# Helical minibinder replacements against a Cuniculiplasma Toprim protein

An arginine projecting from a helix rich in aromatic side chains marked the binding site on this Toprim domain-containing protein from Cuniculiplasma.

Target sequence: MEPIIVEGDHDVKALREVGITGEIIKINQGISIENFCSRISSQYSKVILLTDFDRKGNELQSKISEILQSYGCKINSRFWYFIDHSFKIKSVEDLPWLLQENQ

Starting minibinder, 93 residues: DEEEEELEEEIDAILRRVFRLVRKRKRRGPARMREILRLRAQLEIQAIDAYASGDPTPETVRAIERLLRRVEREVAEYEEEEEEEERRRRRRQ

Modelled complex:
Amino acid sequence: MEPIIVEGDHDVKALREVGITGEIIKINQGISIENFCSRISSQYSKVILLTDFDRKGNELQSKISEILQSYGCKINSRFWYFIDHSFKIKSVEDLPWLLQENQ
Amino acid sequence: DEEEEELEEEIDAILRRVFRLVRKRKRRGPARMREILRLRAQLEIQAIDAYASGDPTPETVRAIERLLRRVEREVAEYEEEEEEEERRRRRRQ
Repeated sequence: MEPIIVEGDHDVKALREVGITGEIIKINQGISIENFCSRISSQYSKVILLTDFDRKGNELQSKISEILQSYGCKINSRFWYFIDHSFKIKSVEDLPWLLQENQ
Repeated sequence: DEEEEELEEEIDAILRRVFRLVRKRKRRGPARMREILRLRAQLEIQAIDAYASGDPTPETVRAIERLLRRVEREVAEYEEEEEEEERRRRRRQ
């Protein structure tokens, strides 16, 4: 099982709207990023990392990946890179719009 | 557990197939290419949900394969459109 790590509540809502039923974990919990990653790596050997696609999301993607890897946790960023390279959306919140046929 | 690993390997193979199928397209007819990428996004969302739920089934893989076949059809149509445009350009020369 590989939980999906997102930035906030709006991202959780967007993923549920597009049909995600699996586990989603928010990173904004009022603790340091290092503490957050330590807790994640203690519970999971592998995660799906899905931050936003703006500058801050890019920085967060890199930082969390680096810390989780240092704990031996595997990171699945395939979907993030696909969306980042293929579309011009800034947020995971925009995924429902992106998946709609001809709005 | 061992069955789940086999299903995840099948999903991984499908993801690699879709990546190879869609990469390095030179011309992007806006509508057709957007549909190809949208279908790939749908396929990849189903794949990541299989991993996030931790309970992929043979039906999960079949649903993903149906999306792969849709992507394959759209790519074939895209390639036919590119070949037709190339023939039209050569006739004008």

All structures and binding verdicts here came from computation, not experiment.

The binder's second helix lay across target Phe79, Phe82 and Ile20, while its first helix reached that arginine, target Arg78. Each mutant was made from the parent, meaning the best design so far, and compared with it.

## D12H+R38H+R40G+Y51L

D12H+R38H+R40G+Y51L was predicted to strengthen binding and became the parent. Binder Leu51 kept the backbone hydrogen bond to target Glu2 and added contact with target Ile48, while the two histidines gave up salt bridges to target Arg78 and Glu101. Removing binder Arg40 from target Phe82 may have made room for the first helix, whose Leu15 and Phe19 now met target Phe82 and Tyr81. No single replacement could be credited.

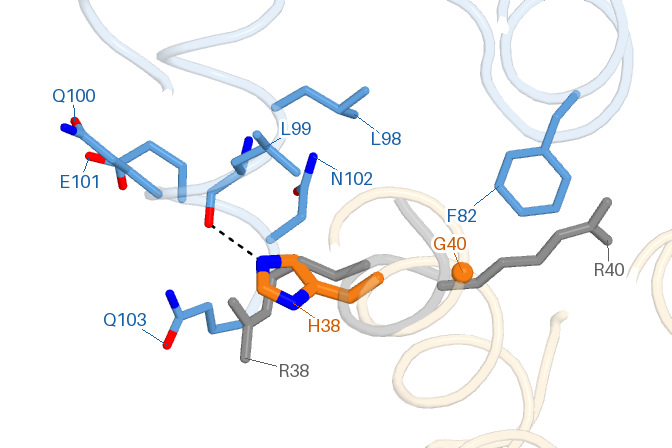
R38H and R40G near target Phe82 and Leu98 through Gln103, with old side chains gray, new ones orange and target residues blue. Dashes in these pictures mark polar contacts in a single prediction; a bond that most other predictions lack is treated as absent in the text.

## Q42M+S53T

Q42M+S53T was predicted to be harmless but offered no gain, so the parent stayed. Binder Met42 only grazed target Leu99, and binder Thr53 remained as peripheral as the serine.

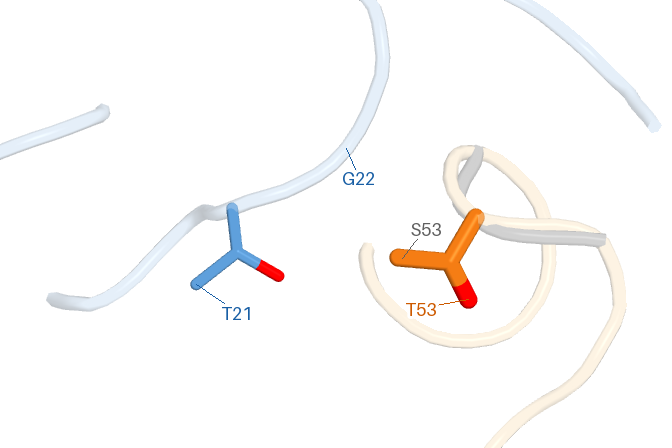
S53T beside target Thr21 and Gly22.

## F19S+G40S

F19S+G40S underperformed in silico. Binder Ser19 lost the ring's contact with target Tyr81. Binder Ser40 settled against target Phe82 while binder Leu15 left it, suggesting that a small polar group was a poor trade for hydrophobic cover.

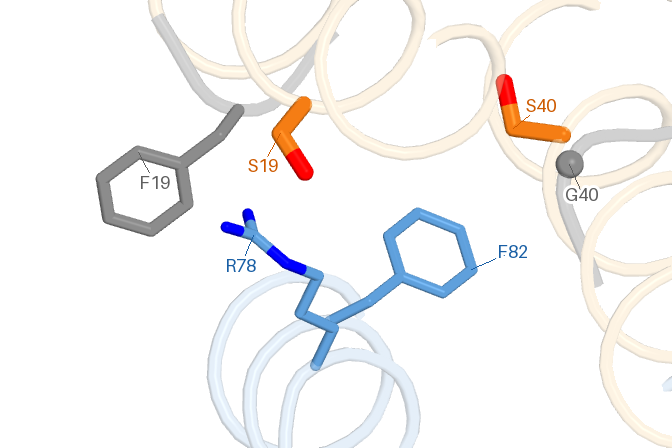
F19S and G40S near target Arg78 and Phe82, with the old binder laid onto the new pose.

## E8S+L51T+A52E+S53L

With E8S+L51T+A52E+S53L, the modelled interface deteriorated severely. The binder could not be placed reliably, leaving no new contacts to interpret. In the parent, binder Glu8 paired with target Arg78, and binder Ala52 nestled against target Ile4 and Gly22, where glutamate might fit poorly.

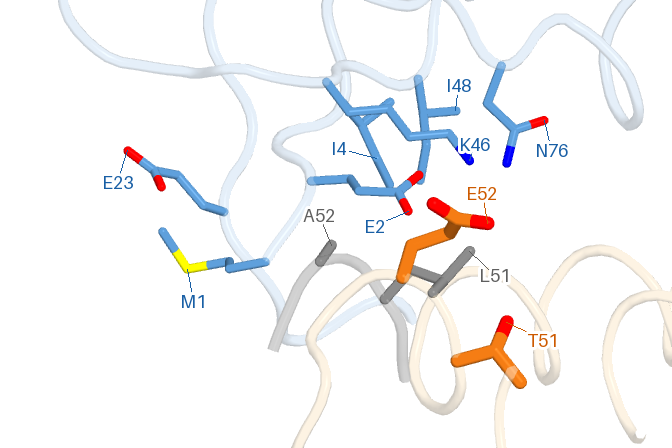
A52E and L51T near target Glu2, Ile4 and Glu23, with the mutant laid onto the parent's pose.

## A41L+E44L+I48L+L51I

A41L+E44L+I48L+L51I was predicted to weaken binding greatly. Hydrophobic contact spread, with binder Leu41 reaching target Leu98 and Leu99. However, target Arg78 lost its salt bridges to binder Glu8 and Glu44 and acquired binder Arg16 as a neighbour, which may have outweighed the extra packing.

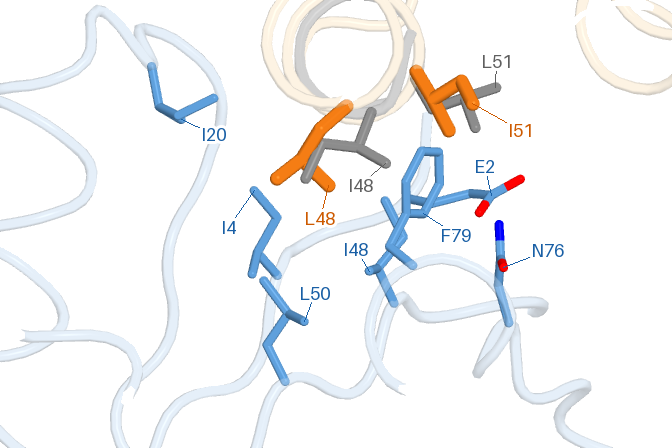
I48L and L51I among target Ile4, Ile20, Ile48 and Phe79.

## I48L+L51N+A52Y+S53E

The modelled interaction got much weaker with I48L+L51N+A52Y+S53E. Binder positions 51 and 52 lost their backbone hydrogen bonds to target Glu2 and Glu23, and binder Leu48 fell short of target Ile4 and Ile20. Tyrosine in an alanine's space may have lifted the helix end.

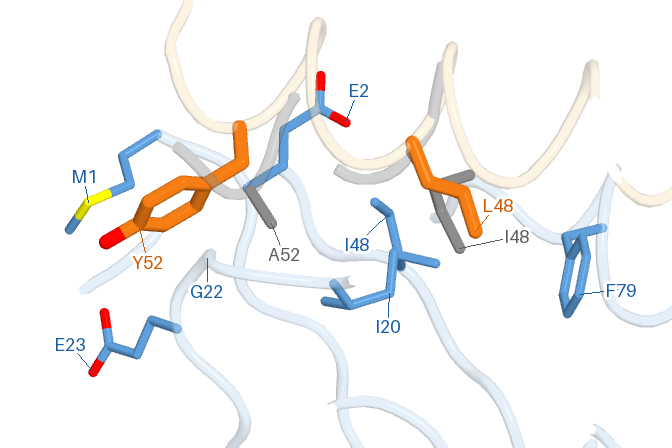
A52Y and I48L near target Gly22, Glu23, Ile48 and Phe79.

## D49F+L51F

D49F+L51F underperformed badly in silico. Binder Asp49 had hydrogen-bonded to target Thr21 and the backbone of target Thr21 and Gly22, which a phenyl ring could not do. Binder Phe51 also lost the leucine's hold on target Glu2 and Ile48.

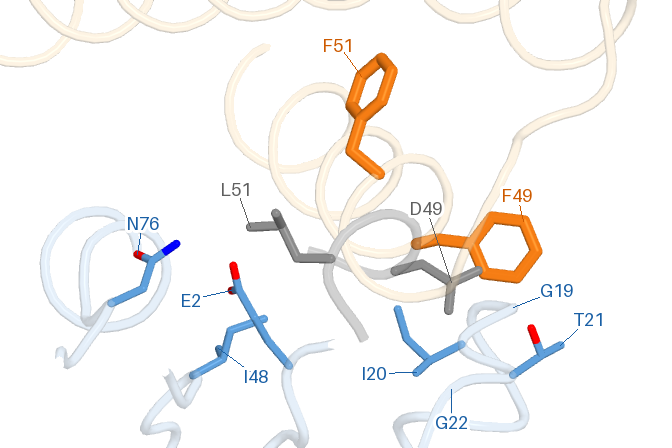
D49F and L51F near target Glu2, Ile20, Thr21 and Gly22.

## L15W+F19W+E44F+L51K

L15W+F19W+E44F+L51K was predicted to be very harmful. Binder Trp15 lost the leucine's contacts with target Arg78 and Phe82, and binder Phe44 could not form a salt bridge to that arginine. A new charge pair between binder Lys51 and target Glu2 apparently did not compensate.

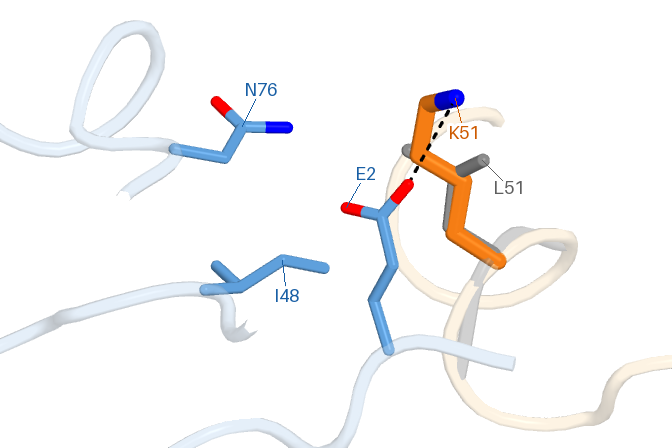
L51K beside target Glu2, Ile48 and Asn76.

## R25M+D49R

R25M+D49R made the modelled interaction far weaker. Binder Arg49 bonded to the backbone of target Gly19, abandoning the aspartate's bonds to target Thr21 and Gly22. Since binder loop residue Arg25 had hardly met the target, D49R was the likelier cause.

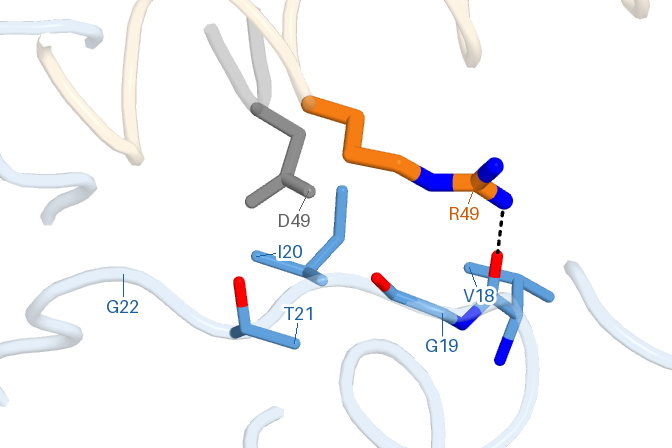
D49R beside target Gly19, Ile20, Thr21 and Gly22.

## V18I+E44A

The modelled interface improved with V18I+E44A, which became the parent. Binder Ala44 gave up the salt bridge to target Arg78 and sat against target Phe79 and Phe82, while binder Ile18 kept the valine's contact with the latter. Binder Glu9 took over from Glu8 in pairing with the arginine, and binder His12 reached target Phe79. A smaller side chain may have let both helices close around the rings, though neither replacement was tested alone.

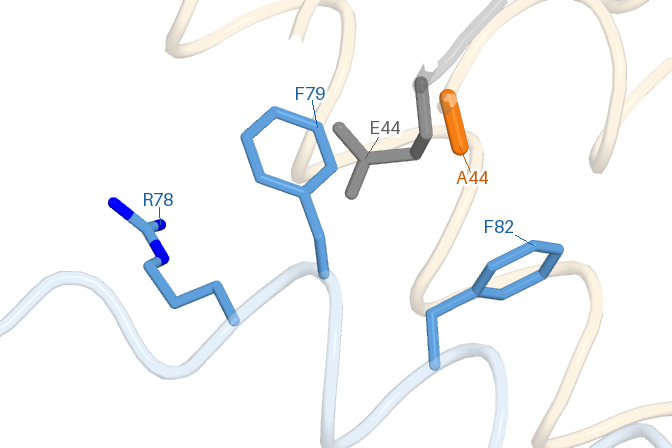
E44A beside target Arg78, Phe79 and Phe82.

## L15G+I48M

L15G+I48M was predicted to weaken binding. Glycine removed binder Leu15's packing against target Phe79 and Phe82, and binder Phe19 came away from target Tyr81 and Phe82. Binder Met48 traded target Ile4 and Ile20 for target Ile48 and Leu50.

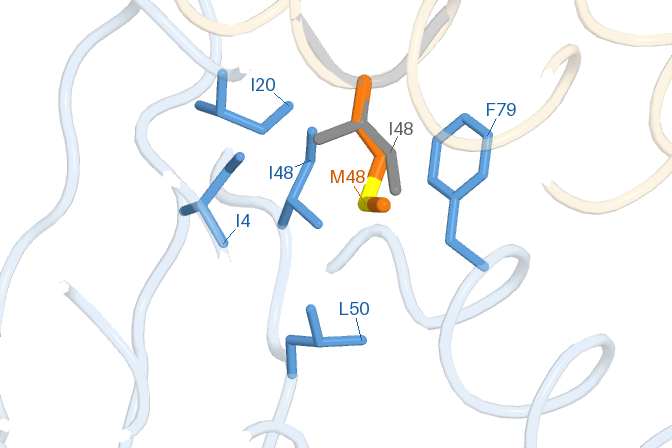
I48M among target Ile4, Ile20, Ile48, Leu50 and Phe79.

## E10Q+L15G+V22A+I48M

Under E10Q+L15G+V22A+I48M, the modelled interface deteriorated sharply. The previous mutant's losses recurred, and binder Ala22 also lost the valine's contact with target Ser86. That plausibly explained the larger drop, as binder position 10 had no lasting contact either way.

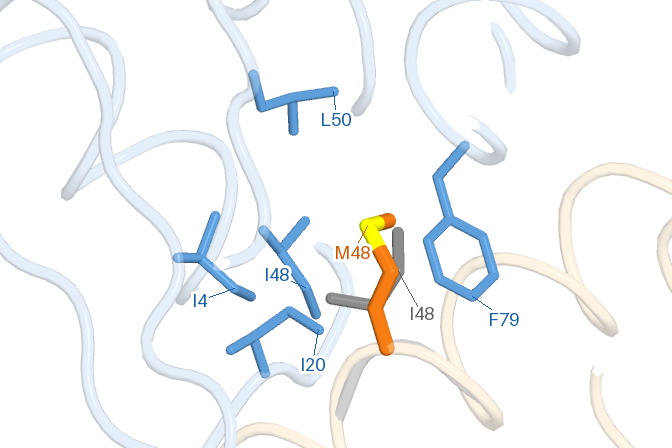
I48M in this mutant, with target Ile4, Ile20, Leu50 and Phe79.

## R16D+A41L

R16D+A41L performed on a par with the parent in silico and was not kept. Binder Asp16 turned a like-charge approach to target Arg78 into a salt bridge, and binder Leu41 added target Ile83, Leu98 and Leu99. Binder Phe19 left target Phe82, but the contacts did not clearly explain the tie.

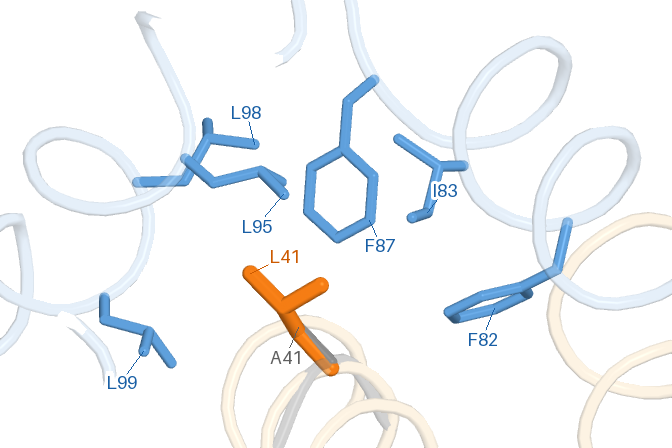
A41L among target Ile83, Phe87, Leu98 and Leu99.

## R16Q+I18Y+D49Y+L51R

R16Q+I18Y+D49Y+L51R was predicted to be severely harmful. Binder Tyr49 lost the hydrogen bonds to target Thr21 and Gly22, and binder Phe19 left target Tyr81 and Phe82. Binder Arg51 paired with target Glu2, a gain perhaps offset by nearby target Lys46.

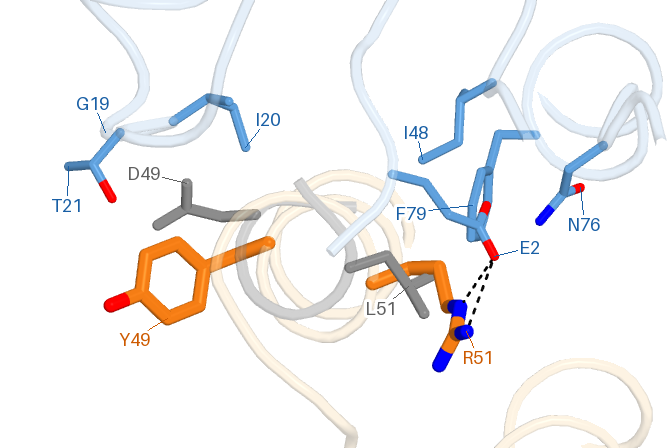
L51R and D49Y near target Glu2, Ile20, Thr21 and Phe79.

## E9I+V22Y+R34M+A47E

The modelled interaction got weaker with E9I+V22Y+R34M+A47E. Binder Glu47 and Glu8 replaced Glu9 as partners of target Arg78, but binder His12 and Leu15 left target Phe79. Binder Met34 also lost the arginine's hydrogen bond to the backbone of target Gln103. Extra salt bridges seemingly could not cover these losses.

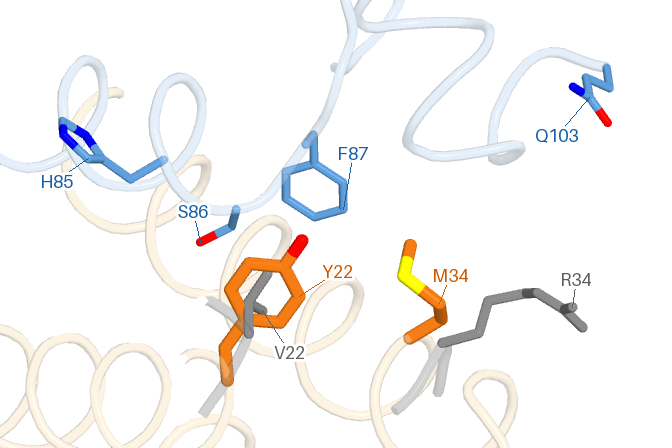
V22Y and R34M near target Ser86, Phe87 and Gln103.

## E9D+L37F+I45V+L51H

E9D+L37F+I45V+L51H underperformed by a wide margin in silico. The shorter binder Asp9 missed target Arg78, and binder Phe37 lost contact with target Ser86. Binder Val45 and His51 kept their predecessors' partners, so the contacts explained the size of the drop only partly.

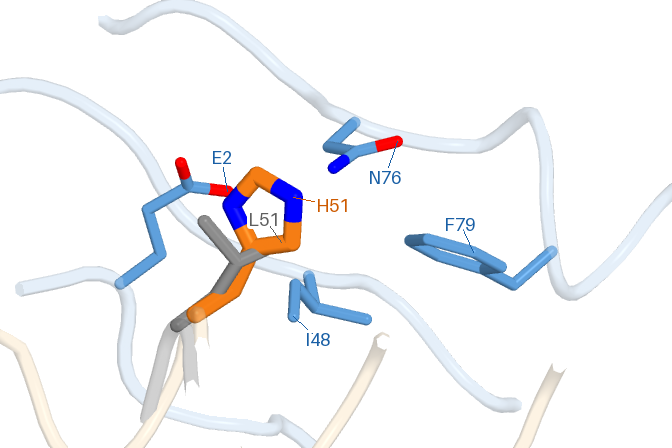
L51H beside target Glu2, Ile48 and Phe79.

## F19K+H38F+I48P+L51A

F19K+H38F+I48P+L51A was predicted to weaken binding drastically, and no trustworthy bound arrangement emerged. Proline may have disrupted the second helix, while losing binder Phe19, Ile48 and Leu51 presumably stripped away much hydrophobic contact.

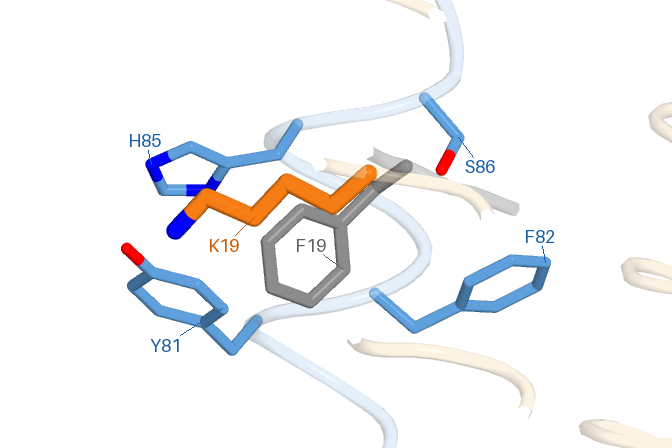
F19K near target Tyr81, Phe82 and His85, with the mutant laid onto the parent's pose.

## D12H+V18I+R38H+R40G+E44A+Y51L

The best design carried D12H+V18I+R38H+R40G+E44A+Y51L. It outperformed the start in silico, with a confidently modelled interface.

Final sequence: DEEEEELEEEIHAILRRIFRLVRKRKRRGPARMREILHLGAQLAIQAIDALASGDPTPETVRAIERLLRRVEREVAEYEEEEEEEERRRRRRQ

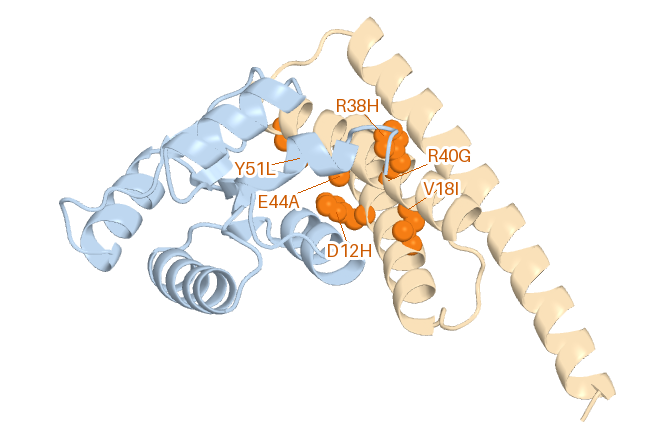
The final complex, with the target pale blue, the binder pale orange and side chains differing from the start as orange spheres.

## What the predictions favored

The predictions favored two helices sharing the aromatic ridge of target Phe79, Tyr81 and Phe82. Hydrophobic binder Leu15, Ile18 and Phe19 covered it from the first helix, with Val22 alongside, while small Gly40 and Ala44 on the second appeared to leave room. An acidic binder side chain stayed within reach of target Arg78, though added salt bridges brought no reliable gain.

At the end of the second helix, the models preferred aliphatic binder Ile45 and Ile48 against target Ile20, and binder Asp49 bonded to target Thr21 and Gly22. Binder Leu51 and small Ala52 supplied backbone hydrogen bonds to target Glu2 and Glu23.

Because replacements always came in groups, the cautions were inferences. The predictions argued against bulky substitutes for binder Asp49 or Ala52, exchanging binder Ile48 or Leu51, and trimming the first helix's hydrophobic face.